Mutating an antibody Fv against ribonuclease VapC

The target is ribonuclease VapC from an Actinomycetes bacterium, possibly just one domain of it: MKGLVLDASLALEWFSDAASPASLAKRALLDEHVVLVPHLWRFEVMNAVTVWLRRGAVTQAHASWLLTELLSLPFAVVEEGDPEAILGLAHEHRLTACDAAYLHVAMMSGEPLATLDRALHKAAIAVGVTCL

The starting Fv, with VH and VL each numbered sequentially, is: VH: EVQLQQSGPELVKPGASVKMSCKASGYDFIFRFMHWVKQKPGQGLEWIGFIFPFRGRAKYNEKFKGKATLTSDKSSSTAYMELSSLTSKDSAVYYCARSLDWGFALAYWGQGTTLTVSS VL: DVLMTQTPLSLPVSLGDQASISCRSSQSLVDNYGYNFLEWYLQKPGQSPKLLIYKASERLSGVPDRFSGSGSGTDFTLKISRVEAEDLGVYYCFQTYYYPLTFGGGTKLEIK

The predicted pose of the binder on its target:
Amino acid sequence: MKGLVLDASLALEWFSDAASPASLAKRALLDEHVVLVPHLWRFEVMNAVTVWLRRGAVTQAHASWLLTELLSLPFAVVEEGDPEAILGLAHEHRLTACDAAYLHVAMMSGEPLATLDRALHKAAIAVGVTCL
Amino acid sequence: EVQLQQSGPELVKPGASVKMSCKASGYDFIFRFMHWVKQKPGQGLEWIGFIFPFRGRAKYNEKFKGKATLTSDKSSSTAYMELSSLTSKDSAVYYCARSLDWGFALAYWGQGTTLTVSS
Amino acid sequence: DVLMTQTPLSLPVSLGDQASISCRSSQSLVDNYGYNFLEWYLQKPGQSPKLLIYKASERLSGVPDRFSGSGSGTDFTLKISRVEAEDLGVYYCFQTYYYPLTFGGGTKLEIK
Repeated sequence: MKGLVLDASLALEWFSDAASPASLAKRALLDEHVVLVPHLWRFEVMNAVTVWLRRGAVTQAHASWLLTELLSLPFAVVEEGDPEAILGLAHEHRLTACDAAYLHVAMMSGEPLATLDRALHKAAIAVGVTCL
Repeated sequence: EVQLQQSGPELVKPGASVKMSCKASGYDFIFRFMHWVKQKPGQGLEWIGFIFPFRGRAKYNEKFKGKATLTSDKSSSTAYMELSSLTSKDSAVYYCARSLDWGFALAYWGQGTTLTVSS
Repeated sequence: DVLMTQTPLSLPVSLGDQASISCRSSQSLVDNYGYNFLEWYLQKPGQSPKLLIYKASERLSGVPDRFSGSGSGTDFTLKISRVEAEDLGVYYCFQTYYYPLTFGGGTKLEIK
């Protein structure tokens, strides 16, 4: 089964009421790929649930259940690689360090990247990473 | 728009099992909670549990653990509830209901499935 | 389990009256951010329940503004400013803060 690096913002959008048709169409990629994510994925999940709590979208008890559900997704957590390389990607392509970590995982693994973020998509093309 | 279409009425004998369905349309079935609610004739509402179809994990009211089994089929956008070891106390209308957002506000309801358990 | 107690059990009214329904929970339903996880539903005869109010006071889109919810913590009220014929039925409160989620026993709004 082929690998795929999945941008956290795309994955977390699937849990949104306002998920775009473009984001929903990319969900089918989960059926055909082993998903790779950097370690920061777990913190992005925790942050998303924290935001939902602060907005009154979920209760504290429900948030705990959701956190367990999201962290149980069958995503392979992989090493981000050299911090200097990530810094270089972030600087050169005007990405956050978090976005650059996803791009770097795609470069190191040789796997495509799934994202709807235009800056990350453009950076991926510039470094020869296939976007799905 | 959002629609929840439940399976038709069931008439069954005590000791049997029944599996009823709730077909969802008009939204992304996988990422919304589907709840089940019991209403005995002339009585109030009782929460059975919910399923989150993405991984198929369910949470149950302890009163219904062992009685109700919640499942889903992602490809058909259909939630199922199976009730086992039926007795006359299981005769009721059963609703499926979808939560609003990630919360538990039950904004969308099926039409109900009437279960009659009689000898 | 959180006990939800509704009063009255039956509320006879004339059309055009104001109606007020009380719901009390055995445990506080307010979270650290001030949100109350209490909902109000109407079930008309022969129909499924319909959500009216969530978070104690937030009206679902399409619900008439004659319906208002208030209260915090353990004491909650649903008010109907001018009762219409389509408002008749059984009203349920529902708490979503603690597992298991629990309904109140219902209040039947009916014509005198």

The site is largely helical. On the target, W14, F15 and R27 face CDR-H1, with the S16–D17 loop alongside. H62, W65, L66 and E69 meet the VH loops, while VL covers the stretch from L53 to A61. All structures here are computed, and each effect comes from comparing predicted interfaces, with nothing measured.

The first mutant is VL Y33→Q. This CDR-L1 tyrosine lies against the target's L53 and R54. As long as Y33→Q is included, the binder is predicted to fall far behind the starting design. No reliable bound arrangement emerges, so there are no new contacts to inspect. Presumably glutamine cannot replace a flat ring resting on a leucine and an arginine's aliphatic stem. The tyrosine stays.

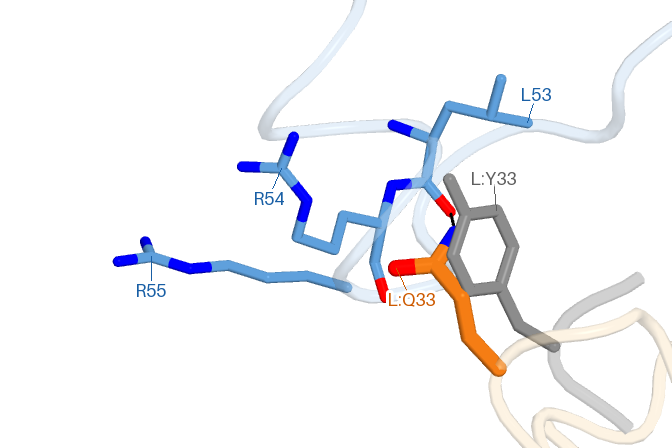
VL Y33→Q near target L53, R54 and R55, with the old side chain gray, the new one orange and target residues blue. The close-ups each come from a single predicted structure, whose polar contacts are dashed; some don't hold up in repeat predictions, and the text doesn't count them.

Next is VH W102→V in CDR-H3. The tryptophan touches target F15, W52, A57, V58 and L66, and its backbone hydrogen-bonds to H62. Relative to the starting design, the mutation seems to favor complex formation in the model. Valine gives up A57 and L66 but keeps the rest, including the backbone bond. A compact hydrophobe may simply fit this greasy spot with less strain, even though it touches less. This becomes the current lead.

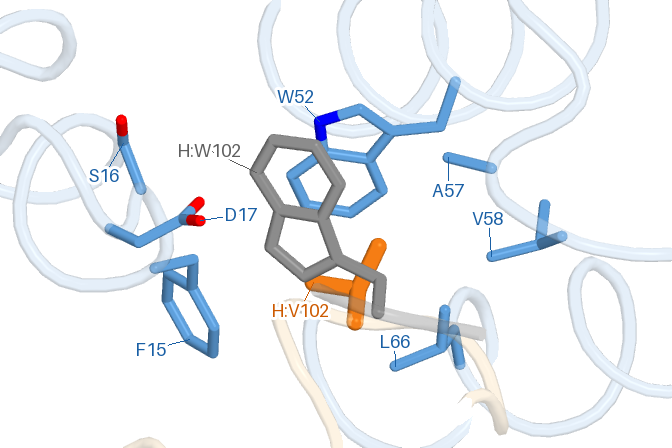
VH W102→V among target F15, W52, A57, V58 and L66.

VH R32→K + F104→L follows. R32 leans on target F15 and hydrogen-bonds to the backbone of W14, F15 and S16, while F104 rests on H62. What this pair does to predicted binding is improve it. K32 bonds to the F15 backbone and forms a salt bridge with D17, and L104 still meets H62. The charge pairing could help, as could the smaller hydrophobe, but their effects cannot be separated. Both are carried forward.

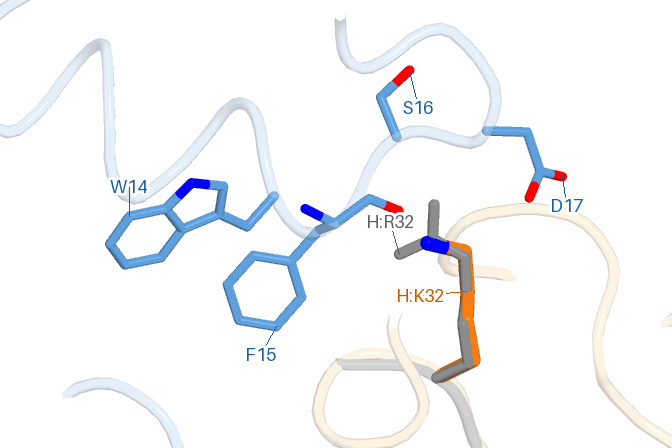
VH R32→K beside target W14, F15, S16 and D17.

In VH F50→P + L100→R, the old phenylalanine contacts target H62 and W65, and the leucine only grazes D17. With these mutations, the binder is expected to outbind the current lead. P50 keeps just W65, and R100 is still at the fringe of D17. Elsewhere, VH F31 reaches L73 and VH F54 and R55 gain contacts with S72, although VH K32 loses its salt bridge. A small repositioning of the loops might explain the gain, or perhaps extra positive charge near D17. Both mutations join the lead.

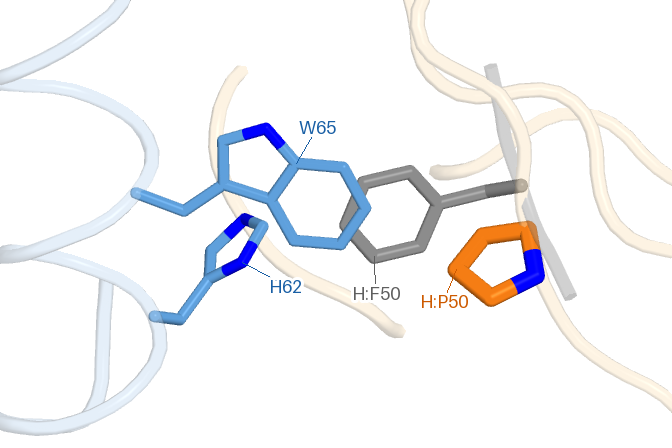
VH F50→P next to target H62 and W65.

Then comes VH F52→T + D101→P. F52 touches target F15, W65 and E69. D101 hydrogen-bonds to S16 and D17, partly through its backbone, despite sharing D17's negative charge. The pair appears to strongly disfavor the modelled complex, and is dropped. T52 keeps W65 and bonds to E69 but loses F15, while P101 touches S16 and D17 without any hydrogen bonds. Proline has no backbone NH to donate and threonine covers far less than a ring, so either could be responsible.

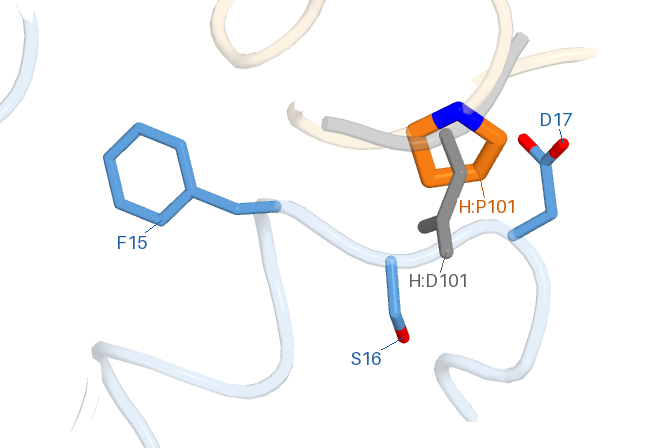
VH D101→P by target F15, S16 and D17.

VH R100→S changes an arginine that only brushes target D17. Its effect on predicted binding is a large reduction, so R100 stays. Serine is just as peripheral, and the direct contacts don't explain the drop. However, VH F31 loses L73, VH F54 loses S72 and VH D101 loses its bond to S16. Arginine may support the loop arrangement or offset the nearby acidic residues, which would also fit its arrival in place of leucine.

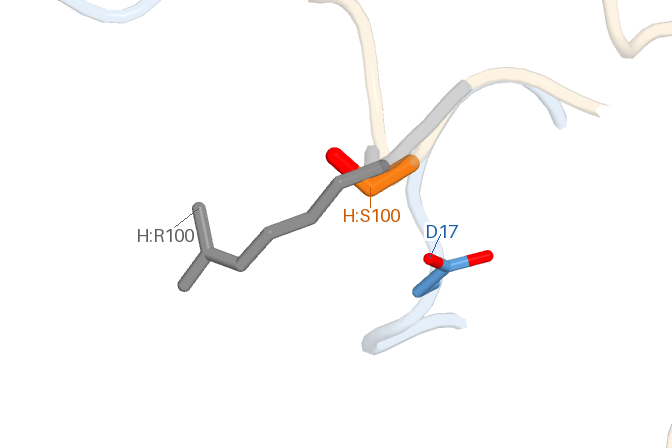
VH R100→S near target D17.

The next mutant is VH F31→W + R55→V. F31 nestles among target W14, F15, R27 and L73, while VH R55 forms a salt bridge with E69 and a hydrogen bond with S72. With both included, the binder is predicted to track the current lead closely. W31 keeps the phenylalanine's partners, adds A11 and L30, and bonds to the A11 backbone, whereas V55 hardly reaches the target. A gain may be cancelling a loss, or neither may matter much. The lead is unchanged.

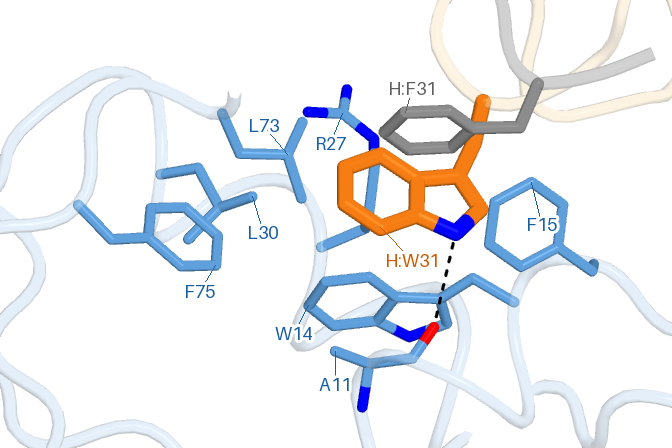
VH F31→W among target A11, W14, F15, R27, L30 and L73.

VL K55→T replaces a CDR-L2 lysine that touches target G56 and hydrogen-bonds to the backbone of target R55. It seems to leave complex formation essentially unaffected in the model. Threonine loses the bond and only skims G56. That bond is probably worth little, as is common where water can substitute. The lead keeps its lysine.

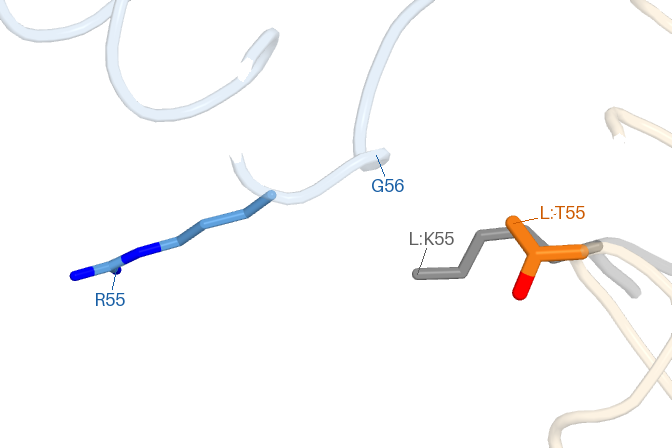
VL K55→T beside target R55 and G56.

VH A58→T alters a CDR-H2 alanine at the very edge of target W65. What it does to computed binding is improve it. Threonine makes no more contact than alanine did, and VH D101 trades its hydrogen bond to S16 for simple contact. Neither observation explains the gain, though a β-branched residue might steady the local strand. T58 enters the lead.

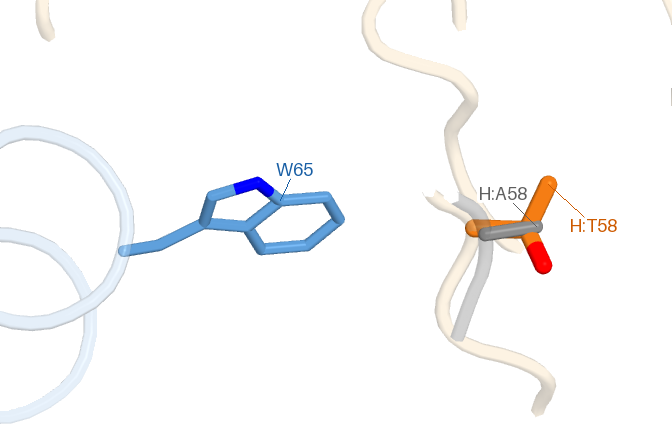
VH A58→T near target W65.

Next, VH F33→P + V102→W. VH F33 spans target H62, W65 and L66, and V102 sits against F15, W52 and V58 with its backbone bonded to H62. With this pair, the binder is expected to underperform the current lead badly, and it is discarded. The model finds no convincing way to dock it. Tryptophan was less favorable here earlier but still allowed a complex, which casts suspicion on proline removing a ring and constraining CDR-H1. That mutation is never tested alone, though.

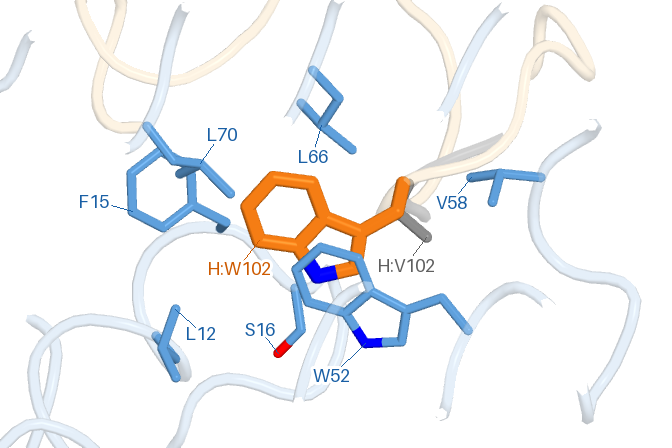
VH V102→W among target F15, W52, V58, L66 and L70.

VL Y35→R swaps out a tyrosine lying on target R55 and G56. Relative to the current lead, it appears to weigh heavily against the predicted complex. The arginine hydrogen-bonds to the backbone of target R54 and R55 but loses G56, and VL Y33 slips off L53. Putting a positive charge beside two arginines, and giving up a flat ring, likely costs more than those bonds return. Y35 is retained.

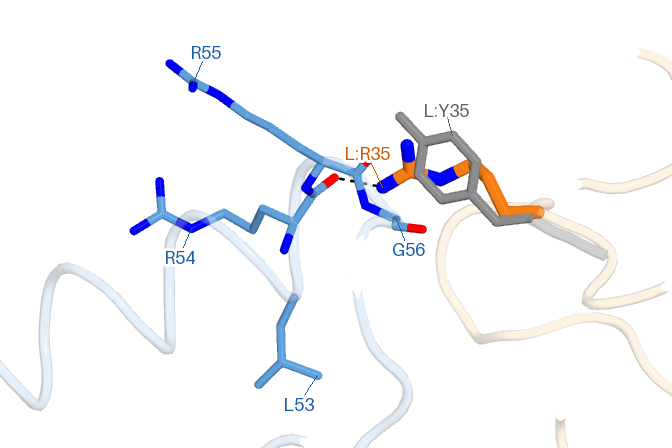
VL Y35→R by target L53, R54, R55 and G56.

VH F31→Y adds a hydroxyl to the ring sitting among target W14, F15, R27 and L73. The effect on modelled binding is a sharp reduction. Tyrosine touches the same residues, so the contacts alone offer no explanation. Possibly its hydroxyl is buried without a partner, whereas tryptophan's polar NH could use the A11 backbone. The lead keeps F31.

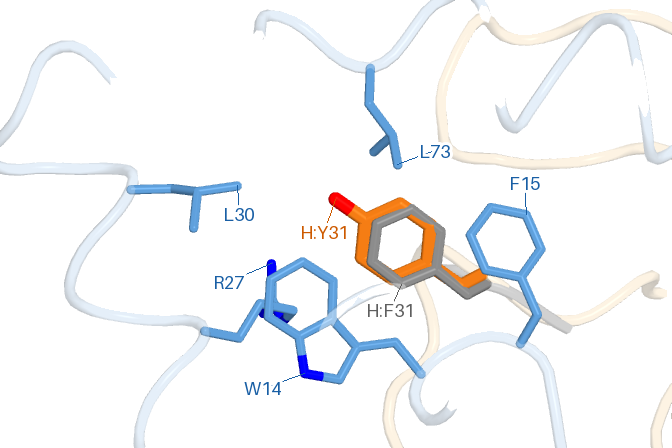
VH F31→Y among target W14, F15, R27, L30 and L73.

In VH D101→L + V102→S, the aspartate lies along target S16 and D17, hydrogen-bonding to the latter, and the valine contacts F15, W52 and V58. As long as both are included, the binder is predicted to trail the current lead. L101 keeps a backbone bond to D17 and reaches W52. S102 keeps V58 and the H62 bond but loses F15 and W52, and VH L104 shifts from H62 to V58. A polar residue in a hydrophobic spot is a plausible cause, but so is losing the aspartate. Neither is kept.

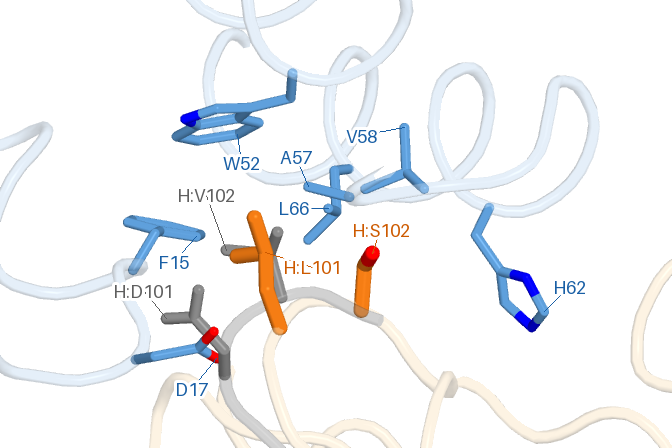
VH D101→L + V102→S near target F15, D17, W52, V58 and H62.

VH F31→R returns to the phenylalanine enclosed by target W14, F15, R27 and L73. This mutation seems to strongly disfavor complex formation in the model, which yields no trustworthy bound structure. A charged side chain is probably a poor match for a mostly nonpolar pocket with the target's own R27 beside it. The lead stands.

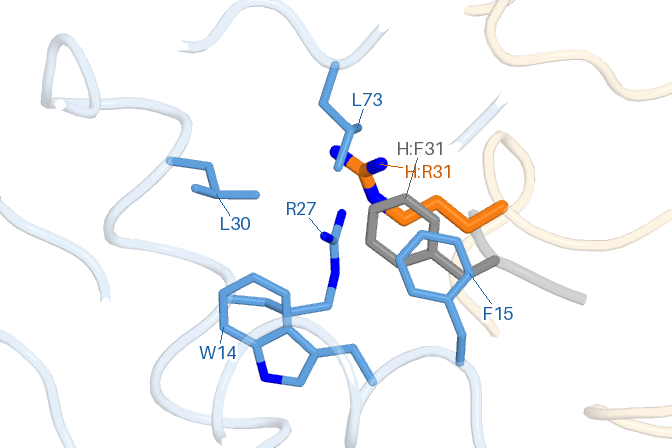
VH F31→R among target W14, F15, R27, L30 and L73.

VH F31→I + R57→M changes that same ring, along with an arginine resting on target W65. What the pair does to predicted binding is reduce it greatly. I31 keeps W14 and F15 but no longer reaches R27 or L73, while M57 touches W65 and E69. Isoleucine may be too small to span the pocket, although removing a positive charge near E69 could also contribute. Both are rejected.

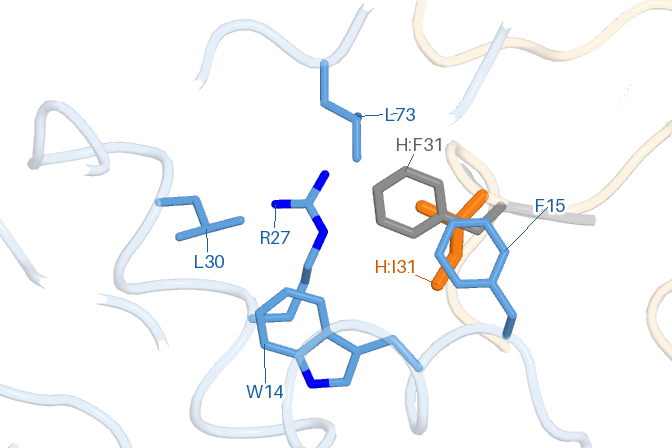
VH F31→I among target W14, F15, R27, L30 and L73.

The best design overall carries VH R32→K + F50→P + A58→T + L100→R + W102→V + F104→L, with VL unchanged. It has a confidently modelled interface and is predicted to bind far better than the start. Its sequence is: VH: EVQLQQSGPELVKPGASVKMSCKASGYDFIFKFMHWVKQKPGQGLEWIGPIFPFRGRTKYNEKFKGKATLTSDKSSSTAYMELSSLTSKDSAVYYCARSRDVGLALAYWGQGTTLTVSS VL: DVLMTQTPLSLPVSLGDQASISCRSSQSLVDNYGYNFLEWYLQKPGQSPKLLIYKASERLSGVPDRFSGSGSGTDFTLKISRVEAEDLGVYYCFQTYYYPLTFGGGTKLEIK

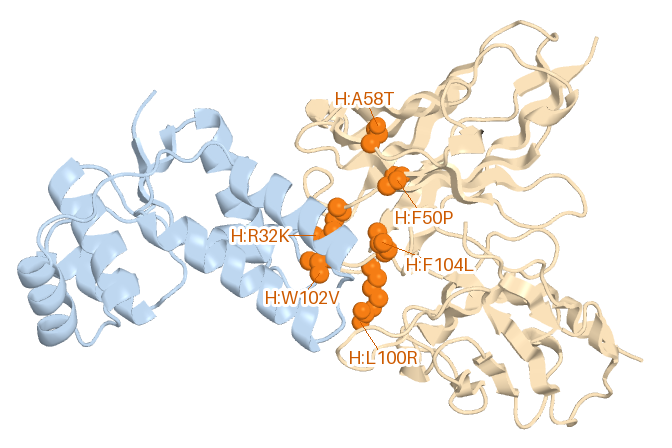
The final complex, with the target pale blue, the binder pale orange and side chains that differ from the start as orange spheres.

For this target, the predictions favor a largely nonpolar aromatic at VH 31 against W14, F15, R27 and L73. Phenylalanine suits it, and tryptophan is tolerated in the one pairing tried. They favor a compact hydrophobe such as valine at VH 102 against F15, W52 and V58, and tyrosines at VL 33 and 35 over the target's L53–G56 stretch. Arginine at VH 100 and threonine at VH 58 are preferred despite making little direct contact. VH F33 and F52 along the W65 helix and VH D101 at the S16–D17 loop look worth keeping, though that evidence comes from paired mutations, as does the support for VH K32, P50 and L104. VL 55 appears forgiving.

The predictions argue against tyrosine or arginine at VH 31, glutamine at VL 33, arginine at VL 35 and serine at VH 100. With less certainty, they also discourage proline at VH 33 or 101, isoleucine at VH 31 and serine at VH 102.